# Substitution by substitution: a minibinder for Neurocan core

The target is Neurocan core from *Paramuricea clavata*.

Target sequence: MCYIVGNKTSHDYLTWPEAEKKCQRIGNNGHLVSIHSQSQQNFIRSLQRRRESIPMWIGLNDLGTEANYKWTDESTYNYSNWASGQPDNYFRKEDCIHLVVGTGTWNDNNCHENKYSYICKAYNGMCIYAPLFIFKILHII

Starting binder: SKYEEYADKIIKLILEGKKDEAYDEFFKFLDELVKEYGEDVPGLDVVSEEQVVRAMFKMLLKFRPEGLEKLAKDENLDPKLKKTLEEFLKEQQ

The two are predicted to dock like this:
């Protein structure tokens, strides 16, 4: 799976719908990321650590039906990593899911009142053409 | 050098089965490269796990090729790392 990782700079933080729309645009039919295994969660947590463990939107939400969580990419909801005591659907809030600061476990929050960074899934071909800076530097040193 | 030290630590972590900690150490190495040779590392904004692993093996090949050979012979190597390492080494022939 190919990921696009949002910036740690608060100027680039988005509401959940804004982040999903951005992932669709920049990921060439992308979405906010879906997570299906502990192995995938661990790698995504490593990407979050690379961004100072800031909170980051993922594709899980219950916007269609309260407490019926779905991935925006329509993939099967077959894995979870909820933080202790989560989700807490207080008074039928629109709930969108983010990686918790510092831990990367899952928390629900209001989709429109919060702005976070994000992780997209993208068309796999985008990672094949990723910038070569790292490889260039390794040739020189 | 400090880059060889990163490579040593990464190899040790991989041999201990600590794949995620090895990735963190590799990301610290990349941050050091950015400090020294550039302001941006665009490839880190668009990544796959396979691409990270390939870049890490290229770094290990450069600074500790004997350590990379040790990884290739490790019967307990993480299956995803093993698959990618086999493919990576074929490409180097």
């Amino acid at each position: 799976m190919c990921y696009i990782v949002g910036n740690k700079t608060s100027h680039d933080y988005l509401t959940w719908p804004e982040a999903e729309k951005k992932c669709q645009r920049i990921g060439n039919n992308g979405h906010l990321v879906s997570i299906h295994s502990q192995s995938q969660q661990n790698f995504i947590r490593s990407l979050q650590r690379r961004r100072e463990s800031i909170p980051m939107w993922i594709g899980l939400n219950d916007l269609g039906t309260e407490a019926n969580y779905k991935w925006t990419d329509e993939s099967t909801y077959n894995y979870s990593n909820w933080a202790s005591g989560q989700p807490d659907n207080y008074f039928r809030k629109e709930d969108c899911i983010h990686l918790v600061v510092g831990t990367g476990t899952w928390n629900d929050n209001n989709c429109h009142e919060n702005k976070y960074s994000y992780i997209c899934k993208a068309y796999n071909g985008m990672c094949i053409y990723a910038p070569l800076f790292i490889f260039k530097i390794l040739h020189i040193i | 050098s400090k880059y060889e030290e990163y490579a040593d630590k990464i190899i040790k972590l991989i041999l201990e089965g600590k794949k995620d900690e090895a990735y963190d150490e590799f990301f610290k190495f990349l941050d050091e490269l950015v400090k020294e040779y550039g302001e941006d590392v665009p490839g880190l904004d668009v990544v796959s796990e396979e691409q990270v692993v390939r870049a890490m093996f290229k770094m290990l090949l450069k600074f500790r090729p004997e350590g990379l050979e040790k990884l290739a012979k490790d019967e307990n190597l993480d299956p995803k790392l093993k698959k990618t390492l086999e493919e990576f080494l074929k490409e180097q022939q």

All structures and binding effects here are computed estimates that only experiments could confirm.

## G43L+S48H

With G43L+S48H, computed binding falls far below that of the starting design. In the binder's loop, G43 had no stable contact and S48 rested against target C127. The variant cannot be placed reliably, so crowding by the larger side chains is only a guess. The starting design remains the current lead.

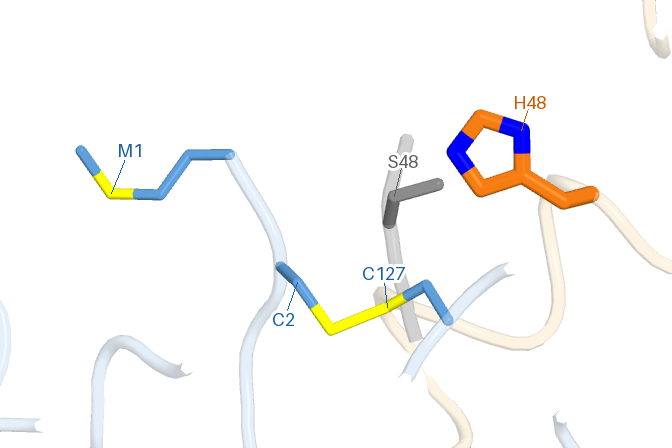
S48H overlaid on the earlier pose, with the old side chain gray, the new one orange, and target M1, C2 and C127 blue. Each close-up shows one of several predicted models, with close polar atoms joined by dashes; the text follows the consensus of the predictions, so the two can differ.

## S48Y+A55Y+K62V

S48Y+A55Y+K62V is much less likely to bind, by the model. Tyrosines replace S48 and the small A55, which grazed target I134, F135 and L138 from helix 3. Valine replaces K62, which hydrogen-bonded to the target backbone at L138 and I141. No dependable complex emerges to separate these effects.

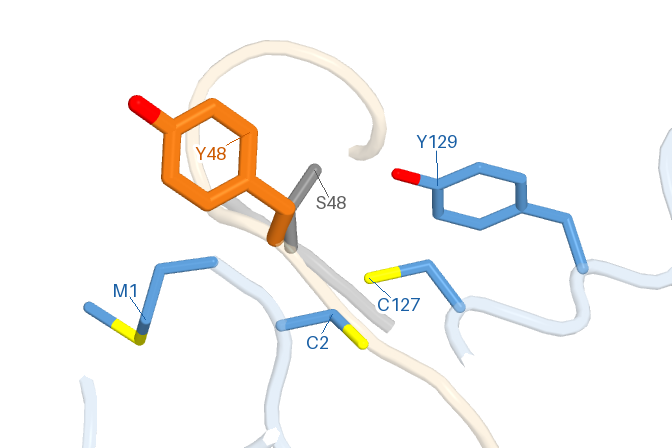
S48Y with target M1, C2, C127 and Y129.

## V47Y+K62R

Computed binding goes down with V47Y+K62R. Loop residue Y47 keeps valine's backbone hydrogen bond to target Y3 and contact with L47, and adds a hydrogen bond to target R50. However, binder R62 retains only the bond to target I141, and binder D20 loses target N42. These losses may outweigh the gain.

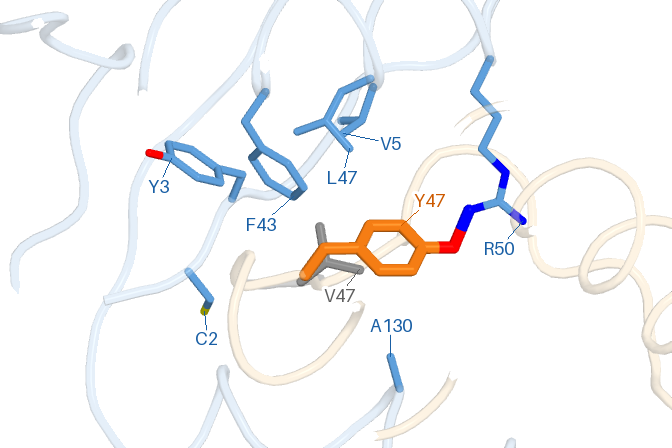
V47Y among target residues including Y3, L47 and R50.

## F27V+L33Q

F27V+L33Q sends computed binding sharply down. On helix 2, F27 lay against target S46 and R50, and L33 against target I137. The new arrangement is uncertain, but shrinking one side chain and making the other polar probably removes useful hydrophobic surface.

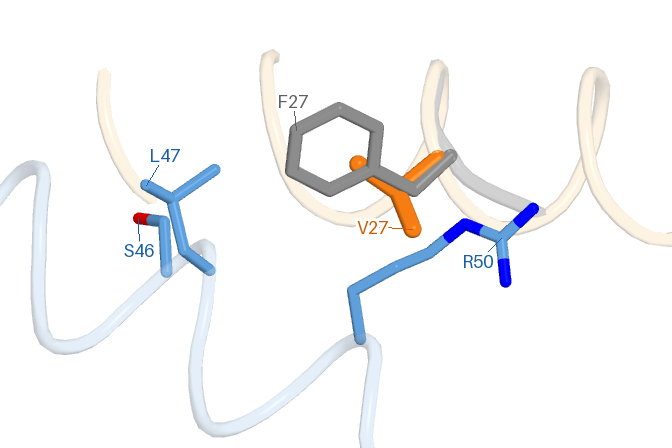
F27V overlaid on the earlier pose, with target S46, L47 and R50.

## D45F+V47M

The model finds D45F+V47M far less likely to bind and cannot settle its position. Binder D45 and V47 paired backbone to backbone with target strand residues V5 and Y3. Phenylalanine cannot reproduce D45's salt bridge to target R51, and either substitution might disturb the pairing.

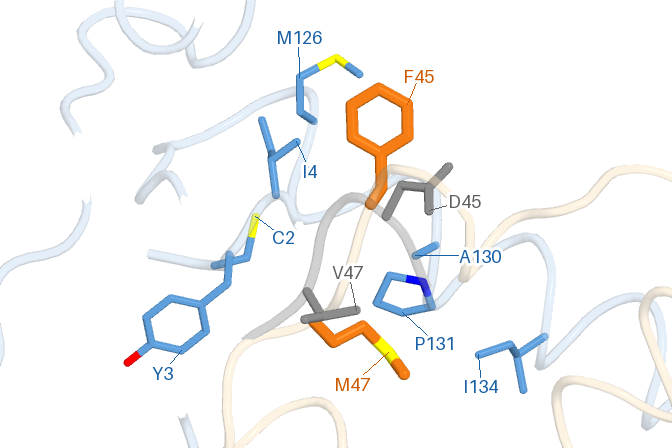
D45F+V47M with target residues including Y3, I4 and I134.

## K28D+V34I

Computed binding goes up with K28D+V34I, which becomes the current lead. Neither helix 2 position had a lasting contact before. Now D28 forms a salt bridge with target R49, while I34 brushes target R50. Binder D24 also gains a hydrogen bond to target S46, and binder F27 reaches target L47. Swapping a positive charge for a negative one near arginine plausibly helps, though neither substitution is tested alone.

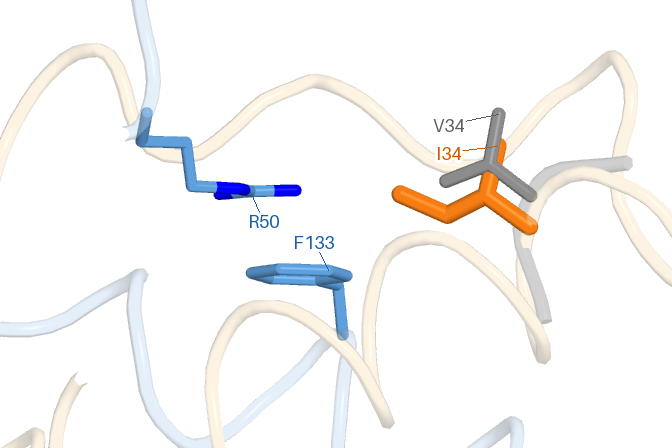
V34I with target R50 and F133.

## V41M+S48D

Adding V41M+S48D lowers computed binding greatly. In the loop, M41 loses valine's contact with target F133, and D48 trades target C127 for glancing contacts with M1, C2 and A130. Binder D24 loses its salt bridge to target R49, and V47 replaces V52 against target F43. The exchange appears unfavorable overall.

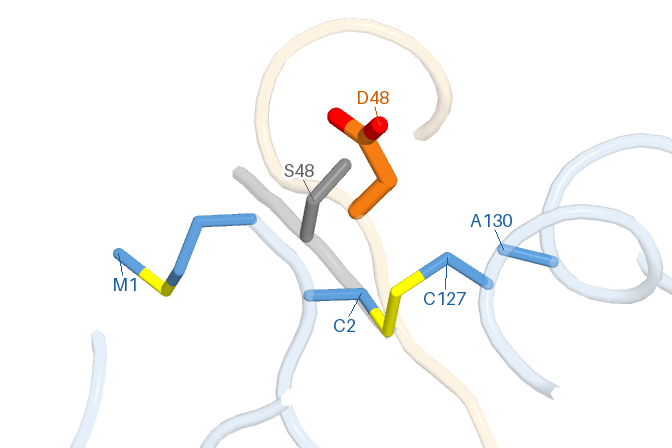
S48D with target M1, C2, C127 and A130.

## V47M+S48D+Q51E

V47M+S48D+Q51E is far less likely to bind than the current lead, by the model. Binder V47 met target Y3 and L47, S48 met C127, and Q51 on helix 3 met P131. Two new acids near largely nonpolar surface could be costly, but there is no trustworthy structure to check.

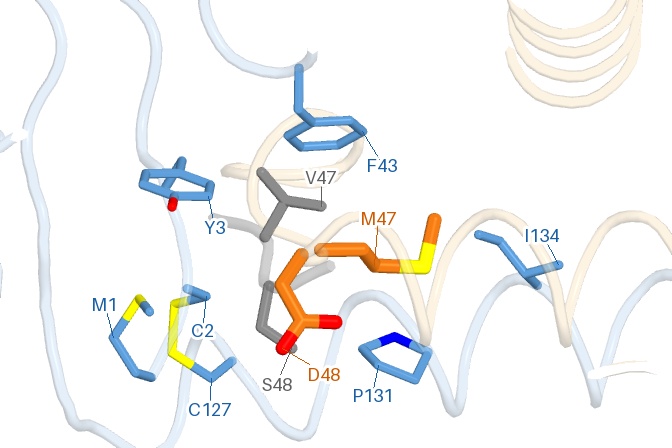
V47M+S48D with target residues including Y3, C127 and P131.

## Y23R+S48D

Y23R+S48D raises computed binding greatly and is carried forward as the current lead. On helix 2, tyrosine contacted only target F43. Arginine keeps that contact, lies along target S46, and hydrogen-bonds to S46 and the N42 backbone. Its long stem and polar tip seem suited to this mixed surface.

D48 only skims target M1 and C2, and the shifts at binder D24, V47 and V52 match those in V41M+S48D. That comparison points toward R23 as the useful change, without isolating it.

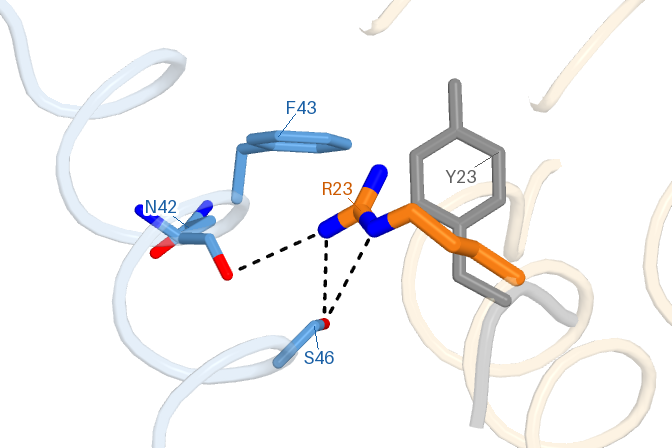
Y23R with target N42, F43 and S46.

## L44I+V47M

With L44I+V47M, computed binding declines. Binder L44 lightly touched target I4, V5, N7 and R51, whereas I44 sits against A130 and F133. M47 likewise moves to target A130, P131 and I134. The loop loses its backbone bonds to target Y3 and V5, suggesting that the new hydrophobic contacts do not make up for strand pairing.

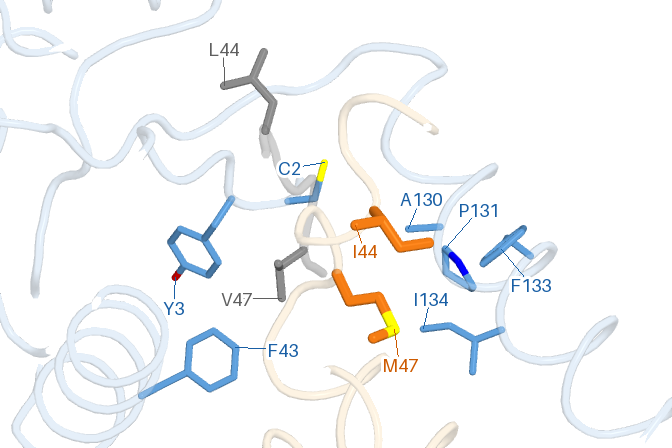
L44I+V47M with target residues including A130, P131, F133 and I134.

## D45L+E49D+K62R

D45L+E49D+K62R brings a steep drop in computed binding and leaves the complex unresolved. Leucine removes the charge that paired D45 with target R50 in the current lead. On helix 3, aspartate shortens a side chain that reached target F43, and arginine replaces the lysine bonded to target L138 and I141. Any of these could contribute.

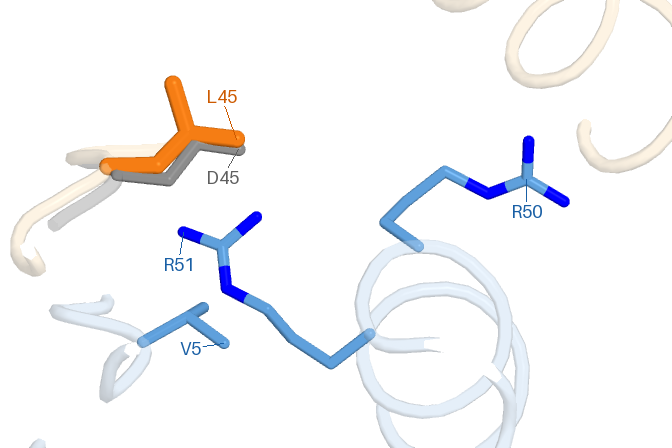
D45L with target V5, R50 and R51.

## R23M+F27D

By the model, R23M+F27D makes binding much less likely. Methionine cannot supply R23's hydrogen bonds to target N42 and S46, and aspartate lacks the ring that covered target S46, L47 and R50. With no reliable placement, a weakened hold by helix 2 is an inference.

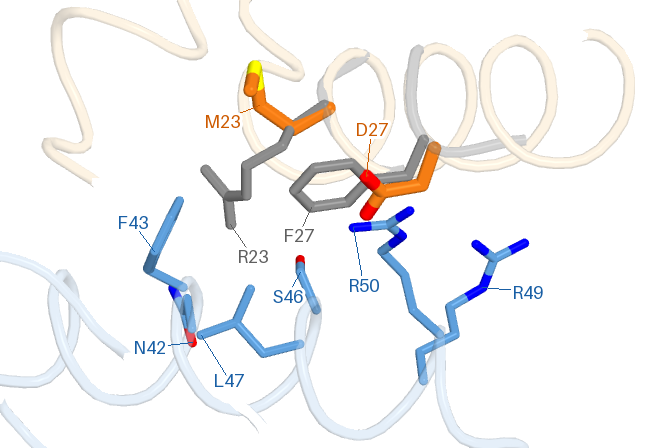
R23M+F27D overlaid on the earlier pose, with target residues including N42, S46, L47 and R50.

## F27T+E49Q

Computed binding falls steeply for F27T+E49Q, and the binder finds no convincing position. Glutamine neutralizes E49 beside target F43, while threonine offers target S46, L47 and R50 less surface than phenylalanine. Another loss on replacing F27 suggests that the ring matters, though each came with a second substitution.

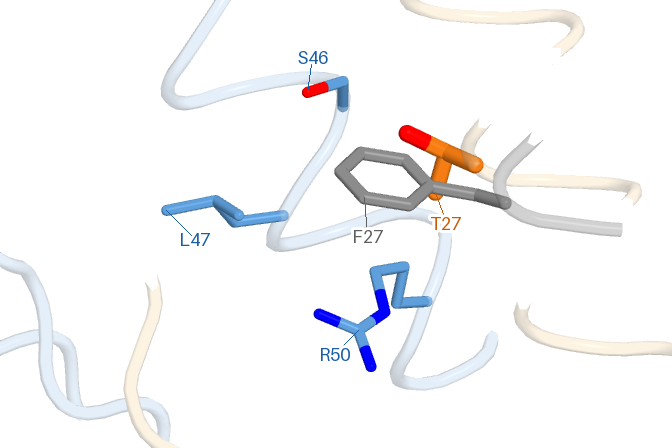
F27T with target S46, L47 and R50.

## F26P+D31S

F26P+D31S is much less likely to bind, by the model. Binder F26 only grazed target I134, but proline lacks a backbone amide hydrogen and may disrupt helix 2. Serine also gives up D31's salt bridge to target R50. The predicted structure is too uncertain to distinguish these causes.

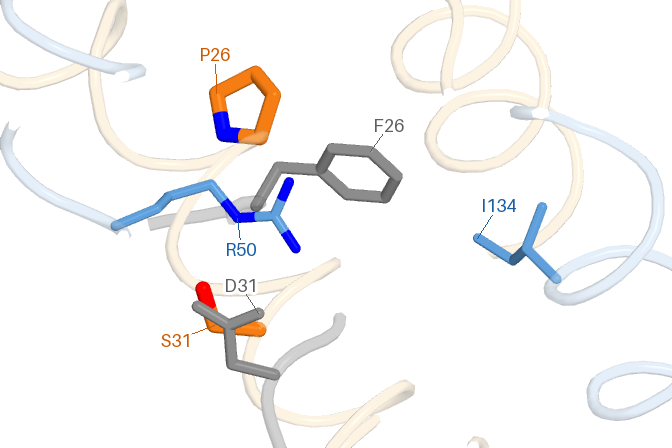
F26P+D31S overlaid on the earlier pose, with target R50 and I134.

## D20H+R23Y+E49V

A large fall in computed binding follows D20H+R23Y+E49V. The original residues shared one target patch: D20 and R23 hydrogen-bonded to its N42, and R23 and E49 leaned on its F43. Disturbing this polar network may be responsible, although no clear binding mode emerges.

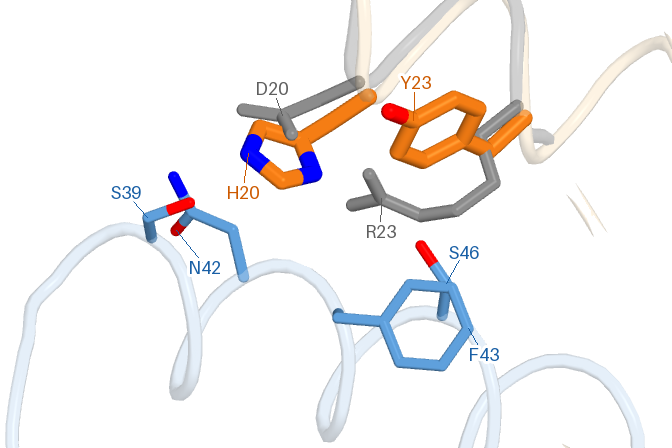
D20H+R23Y with target S39, N42, F43 and S46.

## R23Q+P42M+D48E

R23Q+P42M+D48E takes computed binding far down, with no well-defined complex. Binder P42 had no persistent contact and D48 only faint ones, so their contacts explain little. Glutamine may not reach target N42 and S46 as arginine did, and losing proline may loosen the loop.

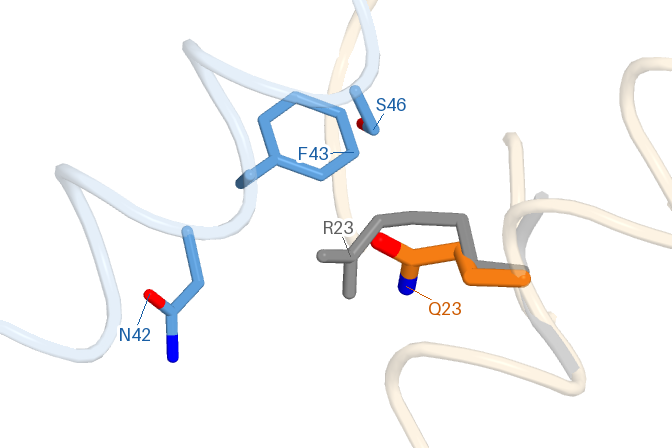
R23Q with target N42, F43 and S46.

## L44T+D48I+F63T

The model rates L44T+D48I+F63T far less likely to bind. The binder sits differently, with formerly peripheral loop positions engaged: T44 makes a backbone hydrogen bond to target R51, and I48 pairs with target Y3 while touching V5 and L47. On helix 3, T63 loses phenylalanine's contacts with target L138 and I141. The new loop contacts apparently do not compensate.

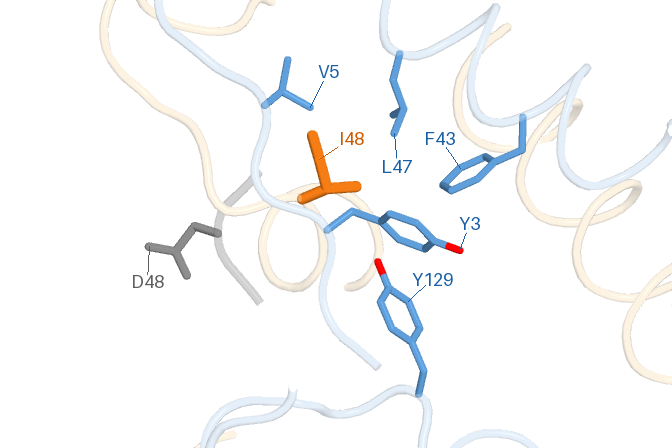
D48I with target Y3, V5, F43, L47 and Y129, the old binder overlaid on the new pose.

## V41M+G43D+M59F

V41M+G43D+M59F raises computed binding and becomes the current lead. Where V41 had no lasting contact, M41 nestles among target F133, K136, I137 and I140. D43 replaces glycine's backbone bond to target R51 with salt bridges to R50 and R51. On helix 3, F59 covers target L138 and I141, where methionine merely brushed L138.

Each substitution looks chemically apt, so none earns sole credit. V41M made no stable contact in the earlier V41M+S48D design, suggesting that its value depends on its neighbors.

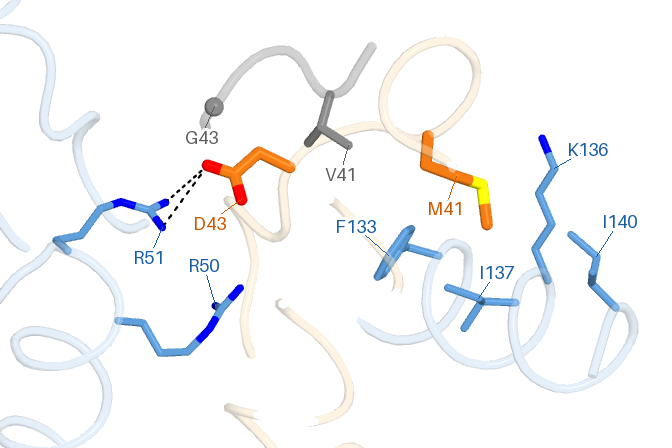
V41M+G43D with target R50, R51, F133, K136, I137 and I140, the old binder overlaid on the new pose.

## R23V+Q51M

Computed binding goes down with R23V+Q51M. Binder V23 still touches target F43 but loses the hydrogen bonds to N42 and S46, and binder D43 loses its salt bridges. M51 keeps target P131 and adds F135, which seems too little to offset the missing polar contacts.

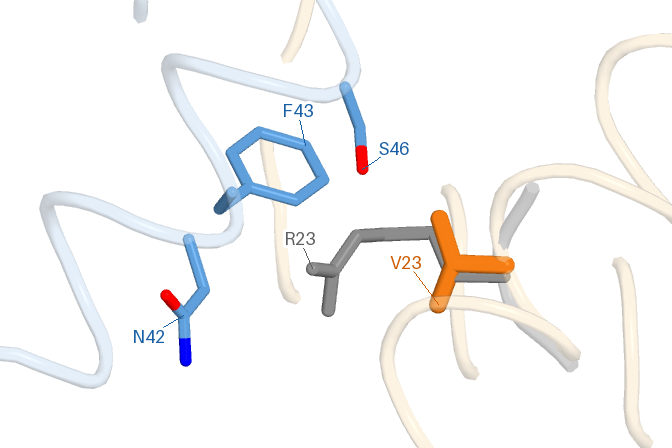
R23V with target N42, F43 and S46.

## The final design

The best design overall carries Y23R+K28D+V34I+V41M+G43D+S48D+M59F and is, by the model, far more likely to bind than the start.

Final binder: SKYEEYADKIIKLILEGKKDEARDEFFDFLDELIKEYGEDMPDLDVVDEEQVVRAMFKFLLKFRPEGLEKLAKDENLDPKLKKTLEEFLKEQQ

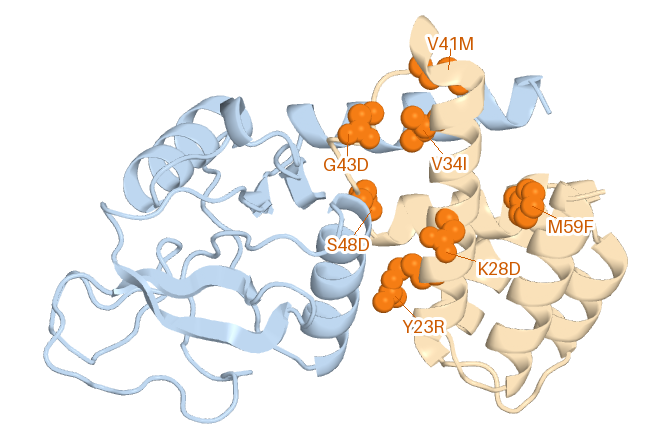
The final complex, with the target pale blue, the binder pale orange, and side chains that differ from the start as orange spheres.

## What this target wants

The predictions favor acidic side chains facing the target's R49, R50 and R51, supplied by binder D28, D31, D43 and D45. Along the same target helix, they favor a long hydrogen-bond donor at binder position 23, supported by D20, and an aromatic ring at 27.

Against the target's hydrophobic stretch from F133 to I141, they favor sizeable nonpolar side chains, such as binder L30, L33, I34, M41, L44, F59 and F63. In the loop, binder D45 and V47 pair their backbones with target V5 and Y3.

The predictions disfavor designs that shrink binder F27, replace R23 or D45, put proline in helix 2, or place bulky residues at 47 or 48. Because substitutions always came in groups, these are trends rather than isolated effects. New contacts generally fail to raise computed binding when they cost the strand pairing or the hydrogen bonds around target N42.